# Design review: a minibinder against a Mytilus Mab-21-like protein

The starting design is a 63-residue, three-helix minibinder set against a Mab-21-like HhH/H2TH-like domain-containing protein from Mytilus. All structures and binding outcomes here are computed predictions, and none comes from an assay.

Target sequence: MPCHVLPVSHPESEKCDLEWRYAFVLPERELFWNFNAVQIQCYVIFKTLIKELLDPLAPEEVNSFHLKTILLWLSEEIDDWTPQHLVEYVKKCLDHLYKAIEEGHLSHYFFRSRNLLWGKLRTETMRARLQSEISRLQKNVISFFLQCNWQYKRGGQFISTVRLVEHNLSEKEF

Starting binder: MEDFDEKEFKKRVKKSLIATLKMSESGGVSDKELDKSLSPWKSVVGKNGDEKSSKFFFKFIFD

Structure prediction before any mutation:
């Protein structure tokens, strides 16, 4: 039966929704561990754009798990990741997110019947704002990436005590 | 500790990302420029990557 890689209702499993999120953390990391440099570069850029420029418009609605899932799906679409196409790959990630928001649907990479957007993006106004911003980002990826506040820029501690607390609160989904 | 400078590594990663993006958008790059832009990532990817750098990278980039 599908979704029985980890038996549902095992004593160490308390809830089905939480079970598959945690049960697939290790396979997810193994896949990312084997990505080449361009796939990793693409993800870092994509995450930076979303977390710094999109997330403020709808906090907590699009999280890092959504972004990792999109990269995993895109990695099935593209066989050979080369640096000459890095901008194109970032744009494809943005397009995947746009379409997922438009449809209200993003399948879990491992448990394909699970919709990761269930209960998210509850209003049409919110969806429209995010779609509009994603379209804006797609028009000039490099320019917007340069505007991002690099948490690693200052050569010292990356986040002050106050910023570290704010950073941790905004990144809880990962 | 001093052998793996987290701050300098992350700085090099950011510079590499910007360089690669610019080359990707312009379309024309030499093999030498391409190799240089990928140099910081050789220690973090694949079978031949350094295990410590790869694990550290995943913790600080993806968390």
């Amino acid at each position: 039966m599908p979704c029985h890689v980890l038996p549902v209702s095992h004593p160490e499993s308390e809830k089905c929704d939480l079970e598959w999120r945690y049960a697939f953390v290790l396979p997810e990391r193994e896949l990312f561990w084997n990505f080449n440099a361009v796939q990793i570069q693409c993800y870092v850029i994509f995450k930076t754009l979303i977390k710094e420029l999109l997330d403020p418009l709808a906090p907590e609605e699009v999280n890092s798990f959504h972004l990792k899932t999109i990269l995993l799906w895109l990695s099935e679409e593209i066989d050979d990741w080369t640096p000459q196409h890095l901008v194109e790959y970032v744009k494809k990630c943005l397009d995947h997110l746009y379409k997922a928001i438009e449809e209200g649907h993003l399948s879990h990479y491992f448990f394909r019947s699970r919709n990761l957007l269930w209960g998210k993006l509850r209003t049409e106004t919110m969806r429209a704002r995010l779609q509009s911003e994603i379209s804006r980002l797609q028009k000039n990826v490099i320019s917007f990436f340069l505007q991002c506040n690099w948490q690693y820029k200052r050569g010292g501690q990356f986040i002050s005590t106050v910023r570290l607390v704010e950073h941790n609160l905004s990144e809880k989904e990962f | 500790m001093e052998d793996f400078d987290e701050k300098e590594f992350k700085k090099r990663v950011k510079k590499s990302l910007i360089a690669t993006l610019k080359m990707s958008e312009s379309g024309g790059v030499s093999d030498k420029e391409l190799d240089k832009s990928l140099s910081p990532w050789k220690s973090v990817v694949g079978k031949n990557g350094d295990e410590k750098s790869s694990k550290f990278f995943f913790k600080f980039i993806f968390d």

On binder helix 1, L17, I18 and L21 cover a largely hydrophobic target surface that includes V44, I45, L86, V87, I142, F145 and W150. Binder S24 hydrogen-bonds to the target backbone around Q84. Helix 2 rests L34 and L38 on target P83 and lays W41 against target A37, I40 and Q41. Toward the binder's C-terminus, F57, F58 and F62 meet target I40, W33 and F32, respectively.

Each mutant is built on and compared with the parent, the best design up to that point.

## L17M

Carrying L17M, the binder is predicted to bind better than the parent. This helix 1 position touches target Q41, V44, I45, F145 and W150 before and after, although the pose shifts. Flexible, unbranched methionine may fit the same pocket more comfortably than leucine. The mutation is carried forward.

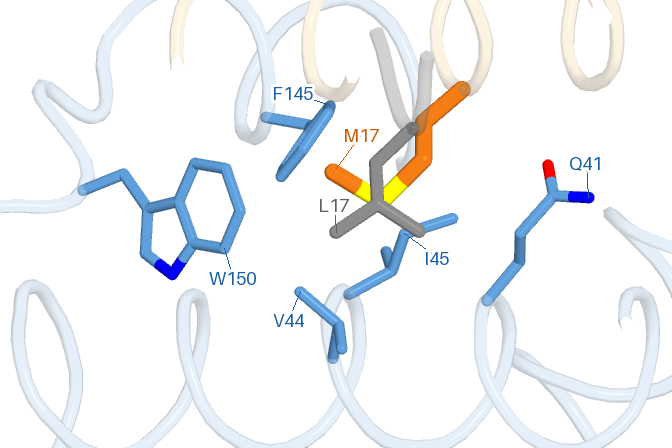
L17M among target Q41, V44, I45, F145 and W150, with the old side chain gray, the new one orange and target residues blue. Throughout, dashed lines are the polar contacts of just the one model drawn; only those that persist from model to model count as bonds in the text.

## K14F

K14F appears inconsequential for predicted binding. On helix 1, lysine lies against target F145 and W150 and hydrogen-bonds to the C148 backbone. Phenylalanine keeps only F145, while binder K11 picks up target L164, perhaps offsetting the loss. The parent stays.

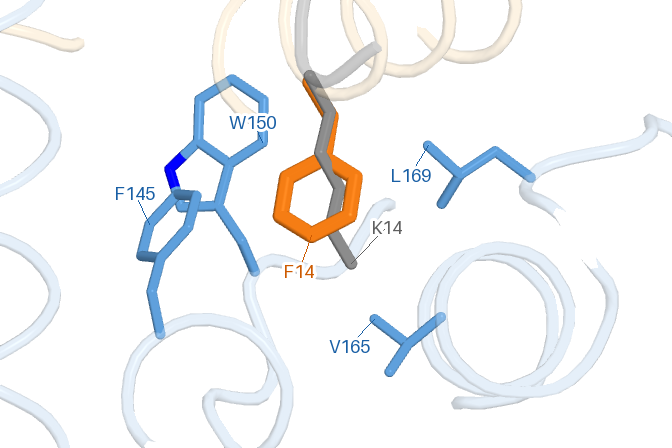
K14F near target F145 and W150, with the old binder laid onto the new pose.

## D63E

With D63E in place, modelled binding is about the same as for the parent. The terminal aspartate only grazes target K47, S64 and R154. Glutamate reaches target G155 and F158, and its backbone hydrogen-bonds to target K47. Contacts at a potentially mobile chain end may be worth little, and D63 stays.

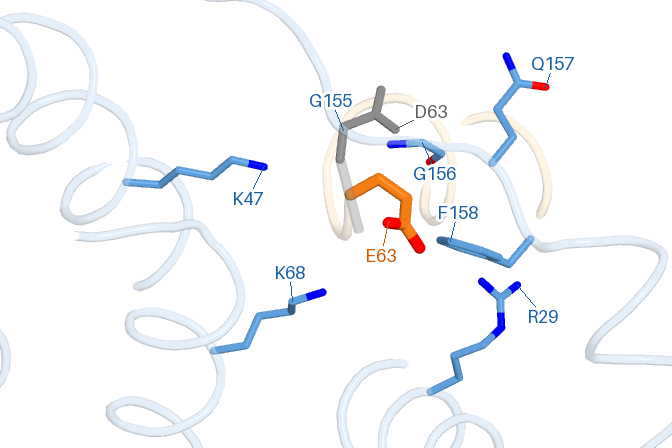
D63E with target K47, G155 and F158.

## I61V

Carrying I61V, the binder is expected to bind like the parent. At this helix 3 position, valine preserves isoleucine's contacts with target F32 and Y43 and its backbone hydrogen bond to Y43, adding one to target K47. The extra methyl group seems dispensable in this pose, but the mutation is not adopted.

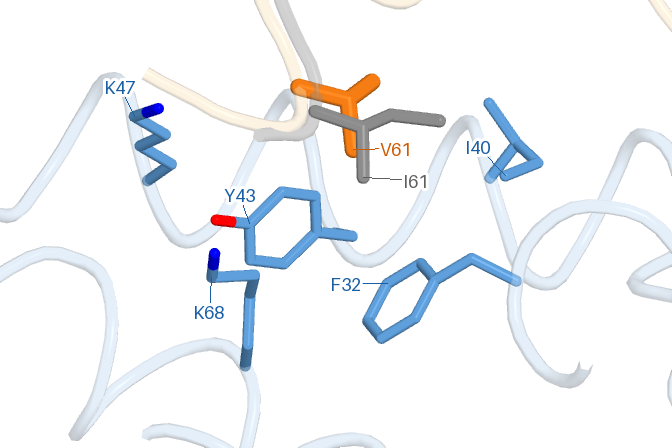
I61V with target F32, Y43 and K47.

## D63Q

D63Q appears to leave predicted binding essentially unchanged. In place of aspartate's glancing contacts, neutral glutamine leans on target R154 and hydrogen-bonds to R163. Binder F57 gains target F32 and W33, while binder I61 slips off target Y43. The rearrangement looks like an even trade, and the parent stays.

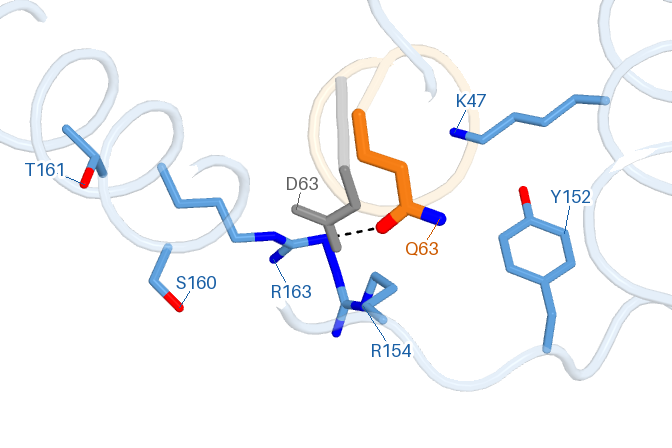
D63Q with target K47, R154 and R163.

## F62L

With F62L in place, computed binding roughly matches the parent's. In the C-terminal loop, phenylalanine touches target E28, R29, F32 and K68. Leucine, in a shifted pose, touches target F32, Y43 and K68, and its backbone hydrogen-bonds to Y43 and K47. An aromatic ring seems unnecessary here, though the parent keeps it.

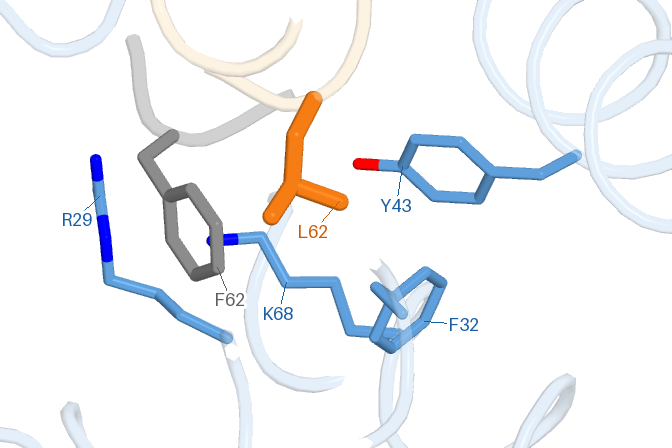
F62L near target R29, F32, Y43 and K68, with the old binder laid onto the new pose.

## V13L

Carrying V13L, the binder is predicted to bind better than the parent. Both side chains contact target W150 from helix 1. Leucine reaches farther and favors helices more than β-branched valine, so a closer fit to the indole or a steadier helix could explain the gain. V13L joins L17M in the parent.

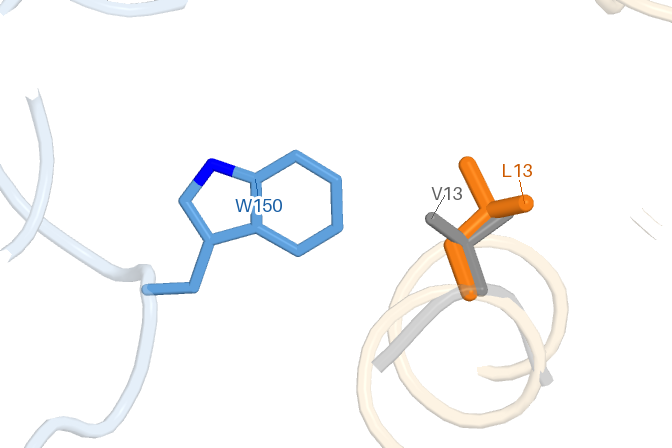
V13L beside target W150.

## E25R/D63V

E25R/D63V appears detrimental to predicted binding. Position 25 on helix 1 still touches target I142, but arginine brings a positive charge close to target K91. At the terminus, valine gives up aspartate's light contact with target K47 and S64. Binder K10 also loses its hydrogen bond to the target W150 backbone. Charge repulsion is plausible, but neither mutation is isolated, and both are dropped.

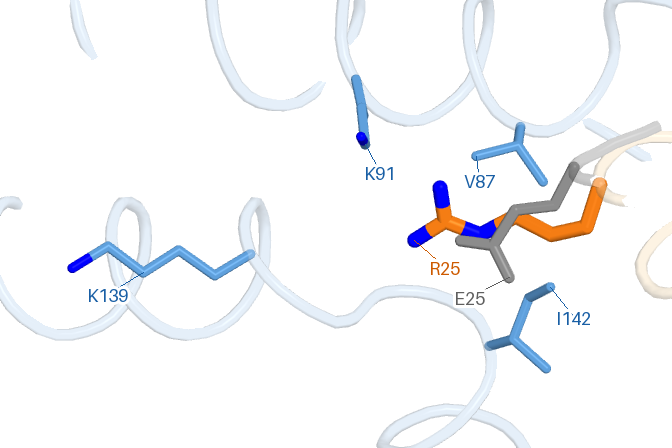
E25R with target V87, K91, K139 and I142.

## I61K

With I61K in place, modelled binding is about the same as for the parent. The pose shifts, and position 61 leaves target F32 and Y43 for R163 and V165, forming a backbone-to-backbone hydrogen bond with R163 despite their like charges. Binder K10 trades its bond to target W150 for bonds to S160 and V162. These new contacts may compensate for the old, and I61 stays.

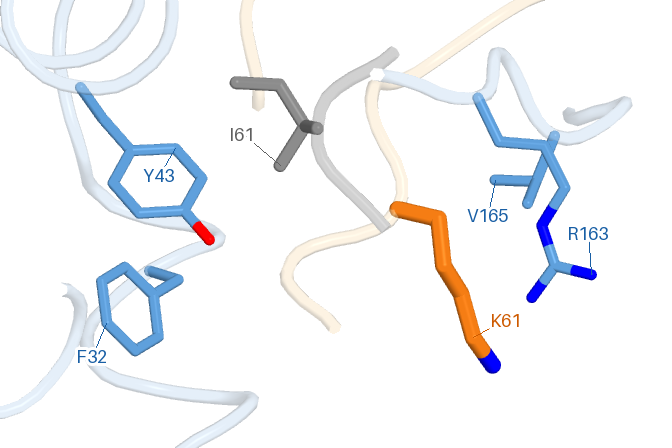
I61K with target F32, Y43, R163 and V165.

## K10Y/E25D

Carrying K10Y/E25D, the binder is expected to bind worse than the parent. Both mutations lie on helix 1. Tyrosine touches target W150 and Q151 but lacks lysine's hydrogen bond to the W150 backbone, while aspartate retains glutamate's contact with target I142. The missing bond may matter, as may aspartate's poorer helix propensity. Neither mutation is kept.

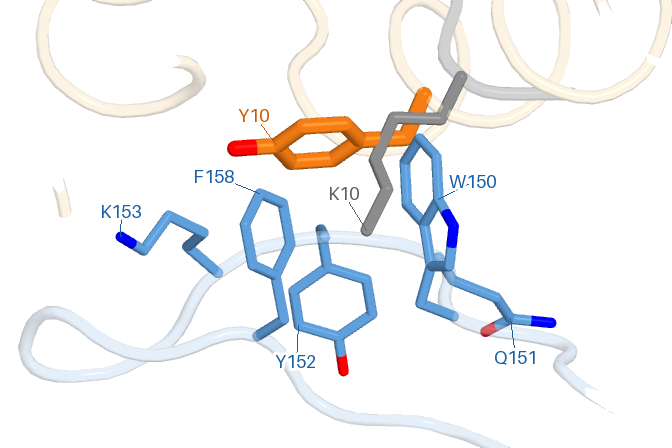
K10Y with target W150, Q151 and Y152.

## K10F/M17F

K10F/M17F appears severely detrimental to predicted binding. In the parent, K10 hydrogen-bonds to the target W150 backbone and M17 sits among target Q41, V44, I45, F145 and W150. The mutant cannot be placed reliably, so its contacts are unknown. Phenylalanine cannot supply lysine's side-chain hydrogen bond and may be too bulky at position 17, but the effects cannot be separated. The parent stays.

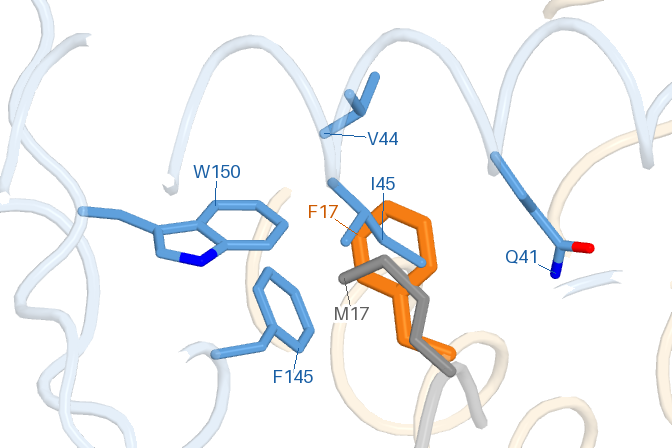
M17F with target Q41, V44, I45, F145 and W150.

## K7E

With K7E in place, predicted binding is stronger than for the parent. Lysine, early in helix 1, has no lasting target contact, and glutamate only brushes target Q151. Elsewhere, binder F57 exchanges target V44 for F32 and W33. Direct contacts explain little, though a negative charge may suit the nearby target loop carrying K153 and R154. K7E is carried forward.

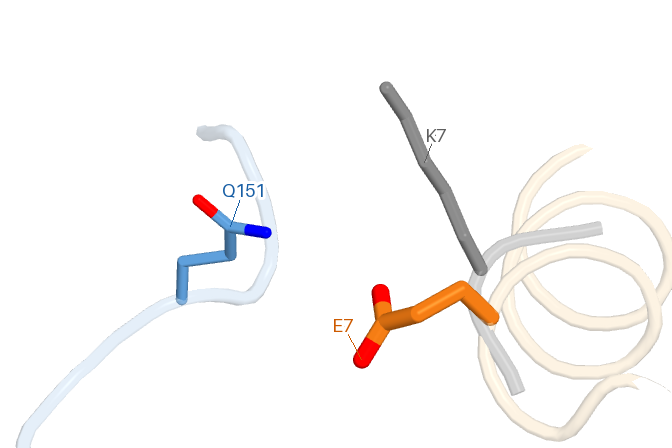
K7E beside target Q151.

## L34H/F62L

Carrying L34H/F62L, the binder is predicted to bind far worse than the parent. On helix 2, L34 rests on target P83 and Q84, whereas histidine finds no stable partner, and the pose shifts. Position 62 keeps target F32 and K68 but gives up E28 and R29. Because F62L alone is neutral in an earlier parent, suspicion falls on the more polar histidine, although it is not tested alone. The pair is dropped.

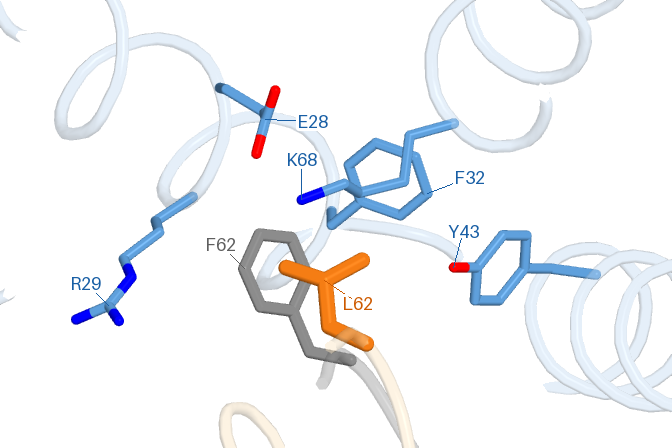
F62L, as part of L34H/F62L, with target E28, R29, F32, Y43 and K68.

## W41F/F62L

W41F/F62L appears beneficial to predicted binding. On helix 2, phenylalanine keeps tryptophan's contacts with target A37, I40 and Q41 and adds V44. Binder L62 again sits against target F32, Y43 and K68, without E28 and R29. Helix 1 also gains contacts, including a hydrogen bond from the S16 backbone to target Q41.

The smaller ring may seat better against the target helix, but W41F is not tested alone, so the credit belongs to the pair. Both enter the parent.

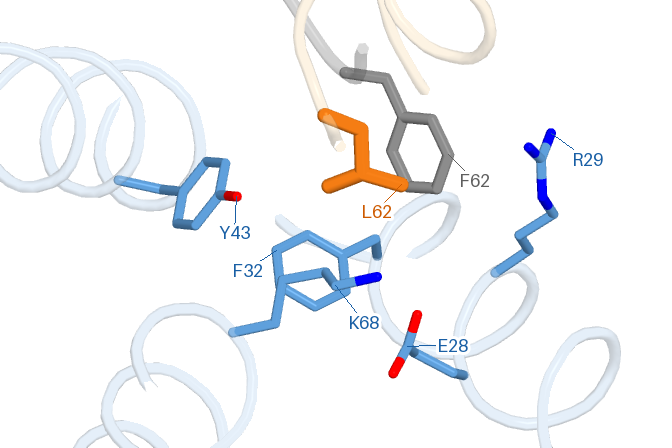
F62L, as part of W41F/F62L, with target E28, R29, F32, Y43 and K68.

## F60L

With F60L in place, computed binding is weaker than for the parent. On helix 3, phenylalanine lies against target Y152, while leucine touches both Y152 and W150. Binder F41 loses target V44, however, and binder G46 loses its backbone hydrogen bond to target W33. The aromatic pairing with Y152 may help hold the wider interface in place. F60 stays.

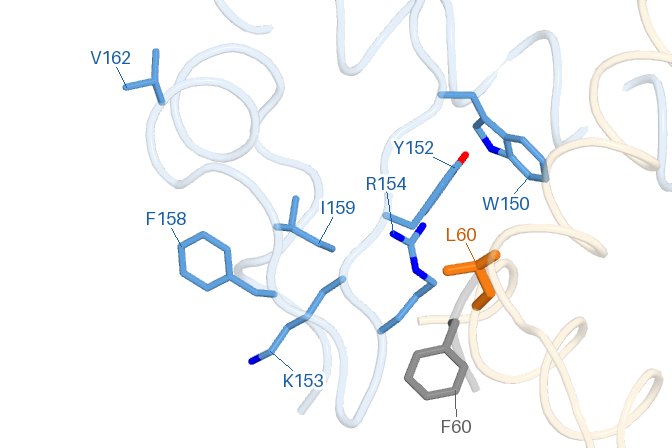
F60L with target W150 and Y152.

## K22M/L38I

Carrying K22M/L38I, the binder is expected to bind worse than the parent. On helix 1, methionine turns lysine's faint touch on target I142 into contact with I142 and L146. On helix 2, isoleucine keeps target P83 but loses leucine's reach to A37 and V38. A β-branched side chain may fit poorly there, though either mutation could be responsible. Both are dropped.

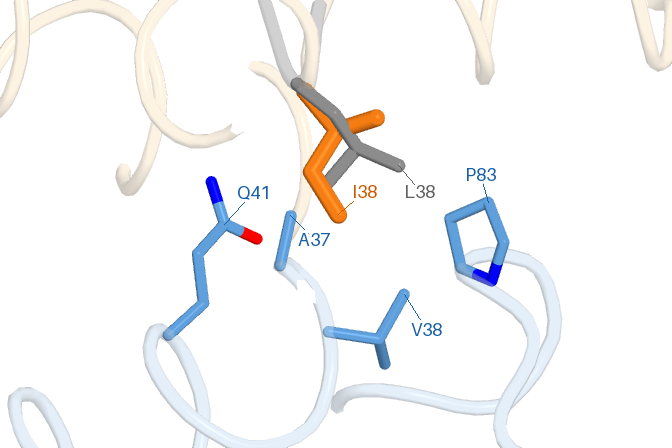
L38I near target A37, V38, Q41 and P83, with the old binder laid onto the new pose.

## M23L

M23L appears strongly detrimental to predicted binding. Neither side chain at this helix 1 position stays in contact with the target, so direct contacts do not explain the drop. Elsewhere, binder K10 loses target Y152, binder S16 its backbone bond to target Q41, and binder F41 target V44. Methionine may support the arrangement of the binder's own helices, and it stays.

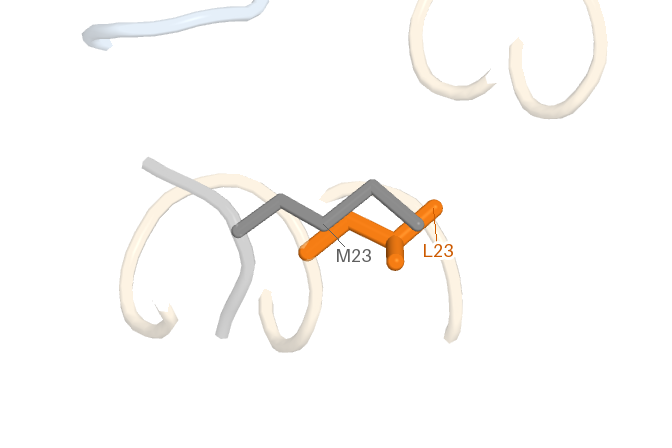
M23L, with no target residue close enough to be drawn.

## I61V in the current parent

With I61V in place, modelled binding is weaker than for the parent. Position 61 now faces target V44 and W150, whereas it faces F32 and Y43 where this mutation is neutral. Valine keeps the current partners and the backbone hydrogen bond to target K47, but binder K14 loses target W150 and binder F41 loses target V44. Isoleucine's extra bulk may matter in this new environment, and I61 stays.

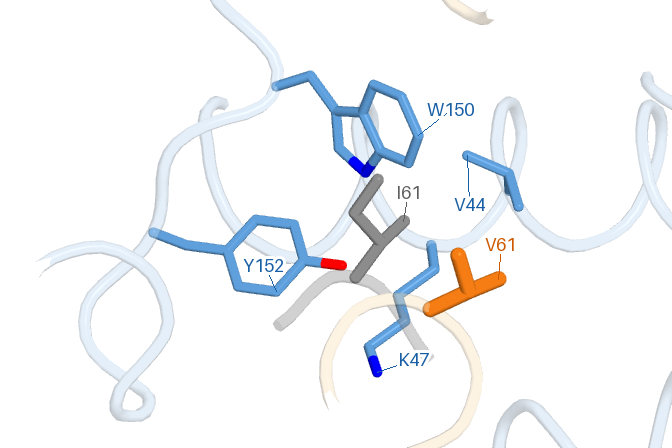
I61V with target V44, K47, W150 and Y152.

## K7E/V13L/L17M/W41F/F62L

The best design overall carries K7E/V13L/L17M/W41F/F62L. It is predicted to bind far better than the starting design, and its interface is modelled with confidence.

Final binder: MEDFDEEEFKKRLKKSMIATLKMSESGGVSDKELDKSLSPFKSVVGKNGDEKSSKFFFKFILD

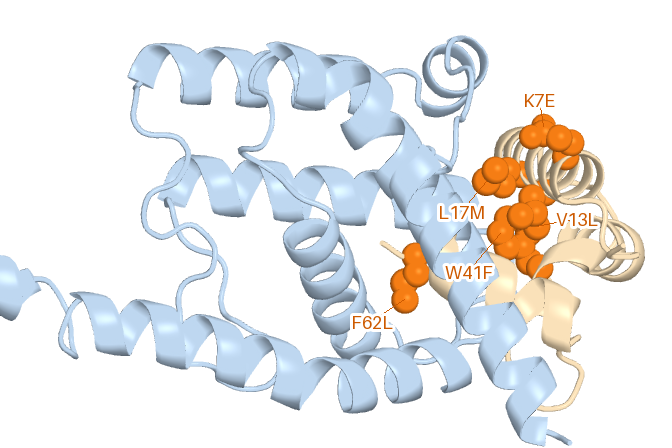
The final complex, with the target pale blue, the binder pale orange and the side chains that differ from the start as orange spheres.

## What this target wants from a binder

The predictions favor a helix 1 that fits aliphatic side chains to the target's hydrophobic surface: leucine at 13 against target W150, methionine at 17 among target V44, I45, F145 and W150, and I18 and L21 beside target F145. Polar contacts border this core. Binder K10 and K14 bond to the target backbone at W150 and C148, and binder S16 and T20 to target Q41. Glutamate is favored over lysine at 7, and in the final model it hydrogen-bonds to target Y152 while binder E6 forms a salt bridge with target R154.

On helix 2, the favored design keeps leucines at 34 and 38 over target P83 and has phenylalanine at 41, introduced together with leucine at 62. Helix 3 sets F57 and F58 against the target surface from R29 to V44, and does better with phenylalanine at 60, beside target Y152, and isoleucine at 61. Binder position 63 accepts aspartate, glutamate or glutamine, at least in an early parent.

The predictions argue against leucine at binder positions 23 and 60, and against valine at 61 in the final pose. Aromatics at 10, phenylalanine at 17, arginine or aspartate at 25, histidine at 34 and isoleucine at 38 are also suspect, though only on the evidence of paired mutations. Added contacts alone do not ensure better predicted binding, and a position that never steadily touches the target can still be costly to change.